Researcher: A glutamate on one helix of the target, a bacterial methylated-DNA--protein-cysteine methyltransferase, draws hydrogen bonds from our nanobody's CDR2.

The target: MFVVDSLIGPLGVSVVEDTVVGVRFGVRPGPAGTHPAAQELAAYFAGELTEFAVPVEMPGGSEFERAVWAEIAKIPYGEMITYGAIATALGDPGAARAVGTACNHNPVPVIVPCHRVVGAGGKMVGFGGGLDRKRKLLELEARVALTRSWG

The starting nanobody, numbered sequentially like the target: QVQLVESGGGLVQAGGSLRLSCAASESLNGMQVMGWFRQAPGPEREFVATITNLSGDTYYRNSVKGRFTISRDNAKNTVYLQMNNMKPEDTAVYYCAARRYGPDGPLRPKLYWGQGTQVTVSS

Predicted complex (target, then binder):
Amino acid sequence: MFVVDSLIGPLGVSVVEDTVVGVRFGVRPGPAGTHPAAQELAAYFAGELTEFAVPVEMPGGSEFERAVWAEIAKIPYGEMITYGAIATALGDPGAARAVGTACNHNPVPVIVPCHRVVGAGGKMVGFGGGLDRKRKLLELEARVALTRSWG
Amino acid sequence: QVQLVESGGGLVQAGGSLRLSCAASESLNGMQVMGWFRQAPGPEREFVATITNLSGDTYYRNSVKGRFTISRDNAKNTVYLQMNNMKPEDTAVYYCAARRYGPDGPLRPKLYWGQGTQVTVSS
């Protein structure tokens, strides 16, 4: 595991055979990494990167959780969708609560953008790093999207 | 639909100050981020400053850092751009922009622009 400093605090990044398998919030200070994910995360937090290219593997998870994480990976930078919209996309419109639980179990937050999933009416339900970090990620993306708008 | 109305533009001498206002037709709490852009003759619009809704974080184009300040007043649904130590190269039409939260599902946030207000800096 190596550490990336960010506007949401230090992030621990876990890699297996060059593939990112985990991101953890609020880790202790530790060695910087040379893996491409360190550079991509630094660029993301600088507002310079909108899509990650590093390989990711999602360890564990039920079949349902993996399906949710695959839908999360499709959410474009600067956009959001609701838990209910994911549930509907998976063919189970009553499963919004279970989608929220799956979002909280995302082993690779930030890179797999579970912060982009929100409740109706602005309710922020569950984020492994806490709602303040979720807010900061969403506002970073909104700022970058606005500054890149063509008038 | 959201309406954004800029005011406060005009003529100012180099080194002077001017404050722009952007009045929104609805609560600023519905916006993800608001900001100011400008367009001089010929070039496309360029970013000047932004302010985020929840955190209140500000971000500035490098050429205006230390001279311009973006702020907001939620009670008046208004965003301000205080421009100090103005230079002739600040001459432009200034536009307010807002990126509003989407109402449903997998929706893009909506982008709104004001009509623009002319700012002219004379030497």

Modeller: That is target E139. Every structure and every change in binding here is computed, not measured.

Researcher: If the binder carried L54T+R99G, would it bind more strongly?

Modeller: No, predicted binding weakens sharply. In CDR2, T54 trades leucine's packing on target E139 for a hydrogen bond, while binder T52 and S55 each lose a bond to it. In CDR3, glycine gives up arginine's bond to the target G78 backbone and its packing on A145 and L146.

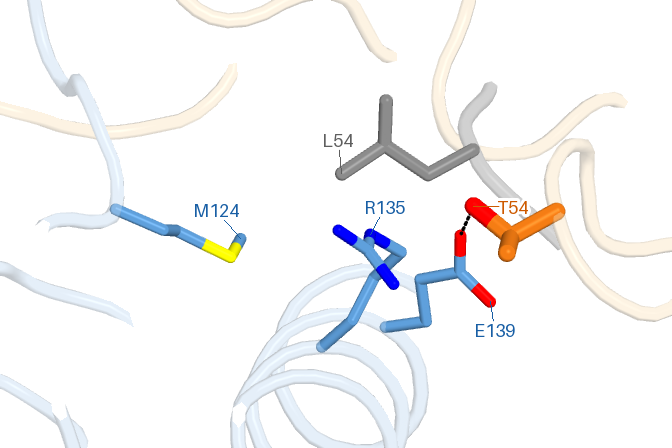
L54T beside target M124, R135 and E139, with the old side chain gray, the new one orange and target residues blue. Only one of the repeated predictions is pictured each time, with dashes for its possible hydrogen bonds; the text counts only contacts that most of the models share.

Researcher: How does T52R+Y59A alter the interaction?

Modeller: It is greatly diminished in the prediction, with no reliable placement of the binder. The edits remove threonine's hydrogen bond to target E139 and tyrosine's packing on R143, both from CDR2. Either loss could matter.

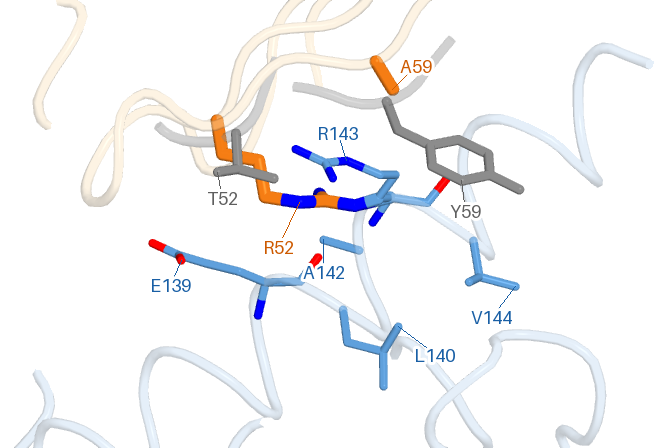
T52R+Y59A near target E139, A142 and R143.

Researcher: Does T50Y+N53T favour binding or disfavour it?

Modeller: The prediction disfavours it. CDR2 position 53 only grazes target E139 either way. Y50 reaches further than threonine, packing on target R143 and L146 and bonding to T147, but framework F47 loses T147. The larger ring may displace its neighbour.

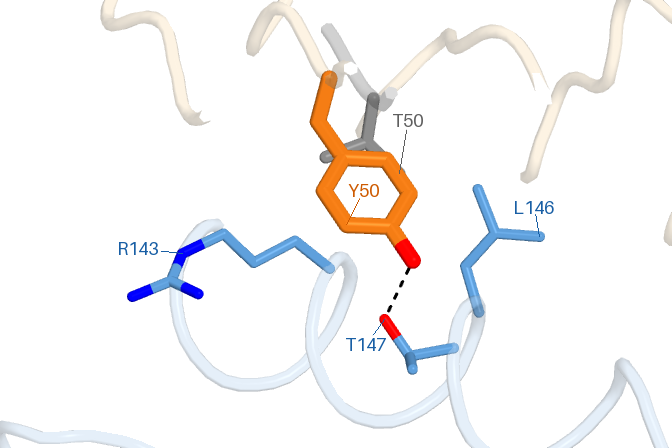
T50Y beside target R143, L146 and T147.

Researcher: Say we engineer in V33T+Y59E. Gain, loss or no real change?

Modeller: A large predicted loss. CDR1's V33 nestles against target A142, R143 and L146, whereas the similarly sized but polar threonine just brushes A142. E59 loses tyrosine's packing and forms no lasting salt bridge with R143.

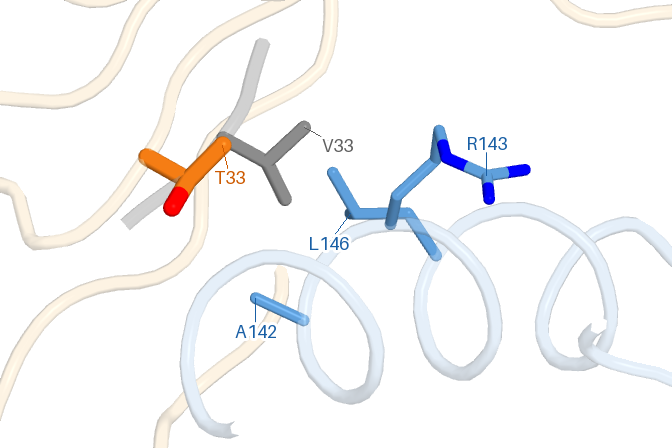
V33T beside target A142, R143 and L146.

Researcher: Should I expect N53M+L54M to leave binding intact?

Modeller: Yes, expect it to stay about the same. M53 gives up only a faint contact. M54 keeps the backbone bond to target E139 and packs on R135 and M124 instead of R135 and E139. We keep the starting design.

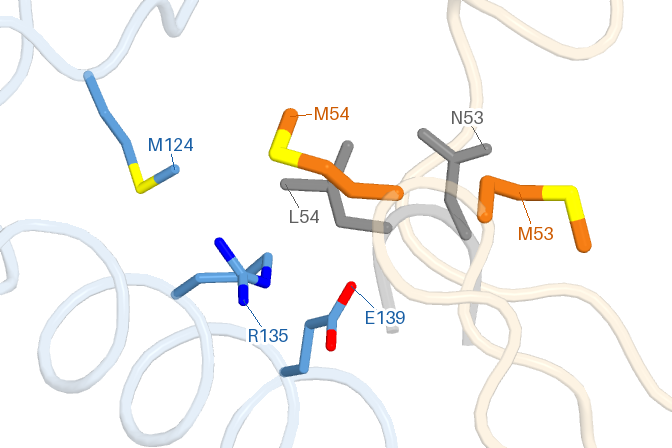
N53M+L54M near target M124, R135 and E139.

Researcher: Does T52Y+L107Y gain or lose affinity?

Modeller: It loses predicted affinity. In CDR3, Y107 turns a marginal contact into packing on target M80, I81, T82 and G121, with added hydrogen bonds. But Y52 loses threonine's bond to E139, and binder V33, F47 and L54 shed contacts. Those losses may outweigh the gains.

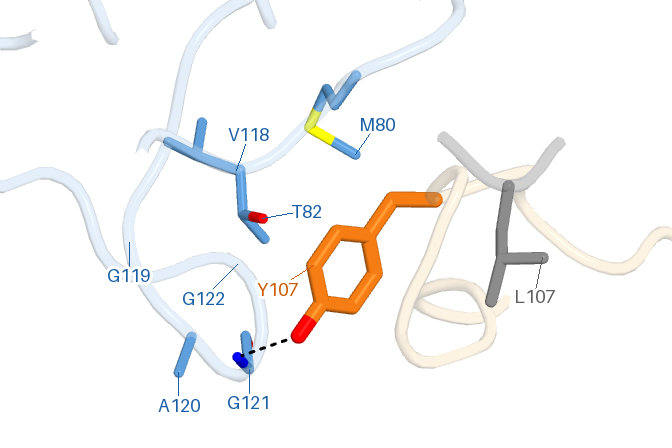
L107Y beside target M80, T82 and G121.

Researcher: Would V33L+R108K strengthen binding?

Modeller: No, it is predicted to weaken. The longer L33 retains only target R143, and CDR2's backbone bonds to E139 go, suggesting a shifted fit. CDR3's K108 still touches target E79 but lacks arginine's salt bridge, despite having the same charge.

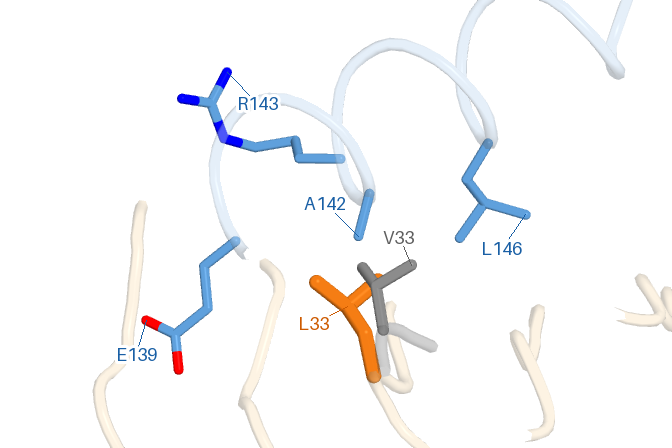
V33L beside target A142, R143 and L146.

Researcher: What does L54M+R99L do to the interaction?

Modeller: It enhances the modelled interaction, and this becomes the best design so far. M54 keeps target R135 and the backbone bond to E139. L99 packs on target A142, A145 and L146, a nonpolar patch that plausibly suits leucine better than arginine. Binder Y101 takes over the bond to G78. The earlier neutral round with L54M points toward R99L, without isolating it.

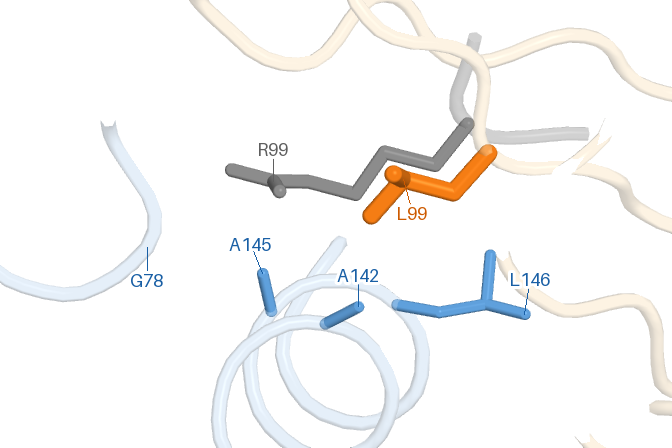
R99L beside target G78, A142, A145 and L146.

Researcher: On that design, is Q32A+D57I favourable?

Modeller: It is strongly disfavoured in the prediction. CDR1's A32 loses most of glutamine's contact with target A142. CDR2's I57 removes a negative charge near target E139 but makes no stable contact. Binder Y101 also lets go of G78, and L111 of S149.

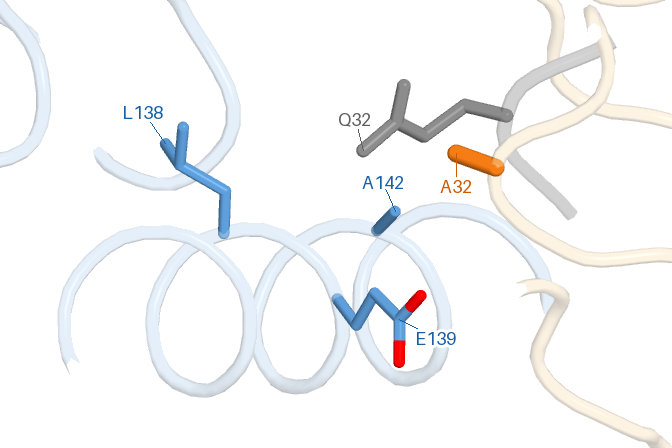
Q32A near target L138, E139 and A142.

Researcher: Say we introduce Q32Y+Y101L. Gain or loss?

Modeller: A large predicted loss, and the binder's position becomes uncertain. Leucine lacks the hydroxyl that Y101, lying against target M80, could offer G78. Tyrosine might also crowd target A142, where Q32 packs, but that is conjecture.

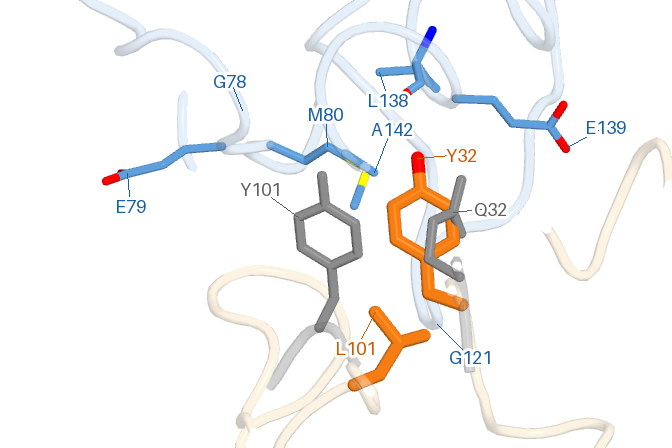
Q32Y+Y101L near target G78, M80 and A142.

Researcher: Should T50H+D57L leave binding intact or change it?

Modeller: Expect a change for the worse. H50 packs on target R143 as threonine does, but binder F47 again loses T147. L57 removes the like charge near E139 without finding a partner.

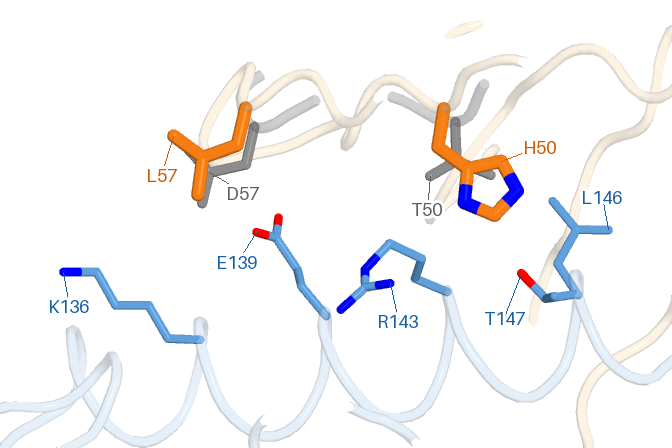
T50H+D57L near target E139, R143 and T147.

Researcher: Does D57N+P109S gain or lose affinity?

Modeller: Predicted affinity falls. Neutral N57 only skims target E139, CDR3's S109 loses proline's faint contact with G78 and E79, and binder V33 loses R143. The contacts don't explain why removing that apparent repulsion brings no overall benefit.

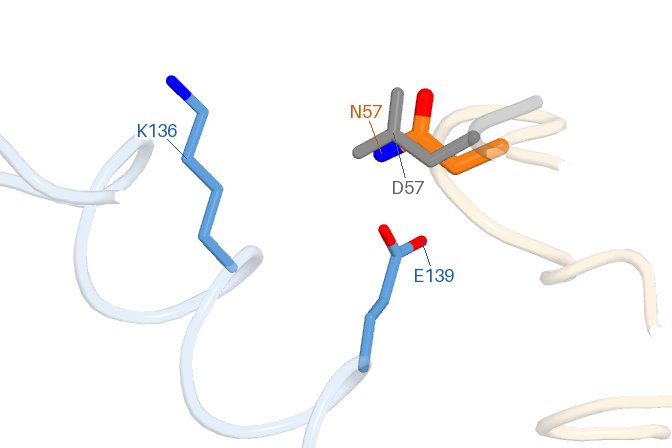
D57N near target K136 and E139.

Researcher: With Q32A+L111I, would binding get stronger?

Modeller: Yes, predicted binding strengthens, and both edits join the best design so far. A32 again only grazes target A142. In CDR3, position 111 moves from target S149 onto L146, probably a better hydrophobic partner. Q32A now appears in both a gain and a loss, so its own effect is unclear.

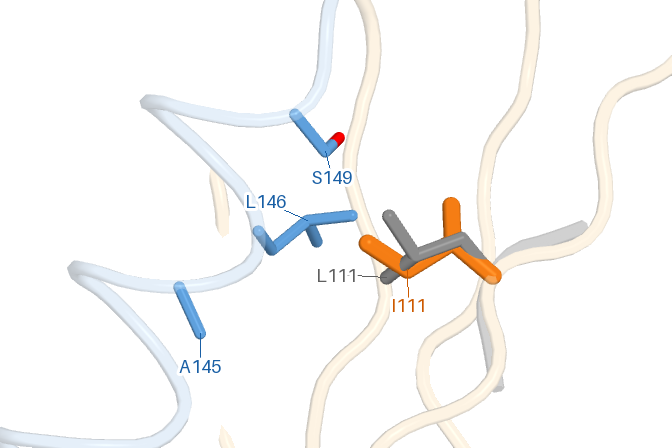
L111I beside target A145, L146 and S149.

Researcher: How does G35R+L99D alter the interaction?

Modeller: The predicted interaction is greatly diminished, with no dependable binding arrangement. CDR1's G35 sits close to target L146, and L99 covers A142, A145 and L146. Bulk and charge at this nonpolar patch are likely costly.

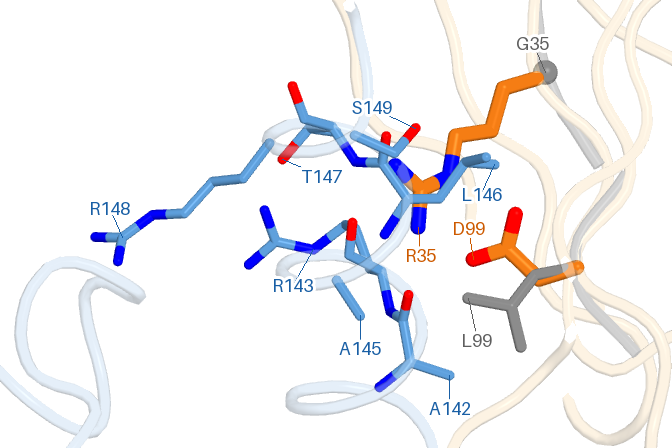
G35R+L99D, laid onto the earlier design's pose, near target A142, A145 and L146.

Researcher: Does D104G+P106H favour binding?

Modeller: The prediction favours it, and both edits are kept. In CDR3, H106 hydrogen-bonds to target E79, where proline only brushed M80. G104 replaces an aspartate with no lasting contact and grazes T82, while binder G105 gains a backbone bond with T82. A more flexible loop may settle closer.

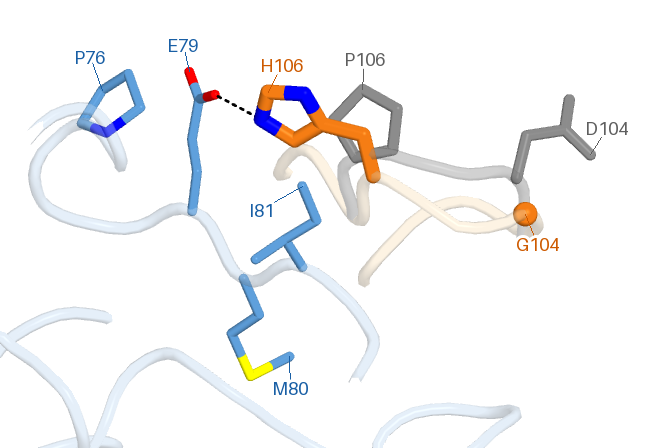
D104G+P106H near target E79, M80 and I81.

Researcher: Which design is best overall?

Modeller: The one carrying Q32A+L54M+R99L+D104G+P106H+L111I. Its modelled interface is confident, and its predicted binding is far better than the start's.

Its sequence: QVQLVESGGGLVQAGGSLRLSCAASESLNGMAVMGWFRQAPGPEREFVATITNMSGDTYYRNSVKGRFTISRDNAKNTVYLQMNNMKPEDTAVYYCAALRYGPGGHLRPKIYWGQGTQVTVSS

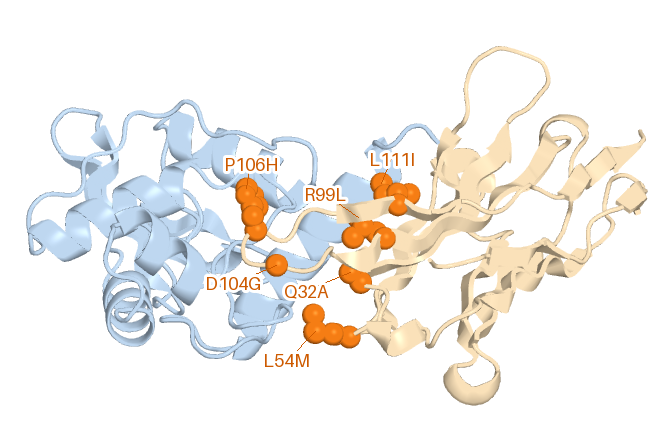
The whole final complex, with the target pale blue, the binder pale orange and side chains that differ from the start as orange spheres.

Researcher: So what does this target want from a binder?

Modeller: The predictions favour nonpolar side chains around target L146: binder V33, L99 and I111, supported by framework F37 and by F47 on T147. For target E139, they favour small hydroxyl-bearing T52 and S55, with methionine or leucine at 54 against R135 and Y59 on R143. Along the target's G78 to T82 loop, they favour hydrogen bonding from Y101, H106 and the backbones of G105 and L107, plus R108's salt bridge to E79.

They disfavour bulk at binder 35, 50 and 52, threonine or leucine at 33, glycine or aspartate at 99, and replacing D57 despite its charge. Because the edits come in pairs, each single-position preference remains an inference.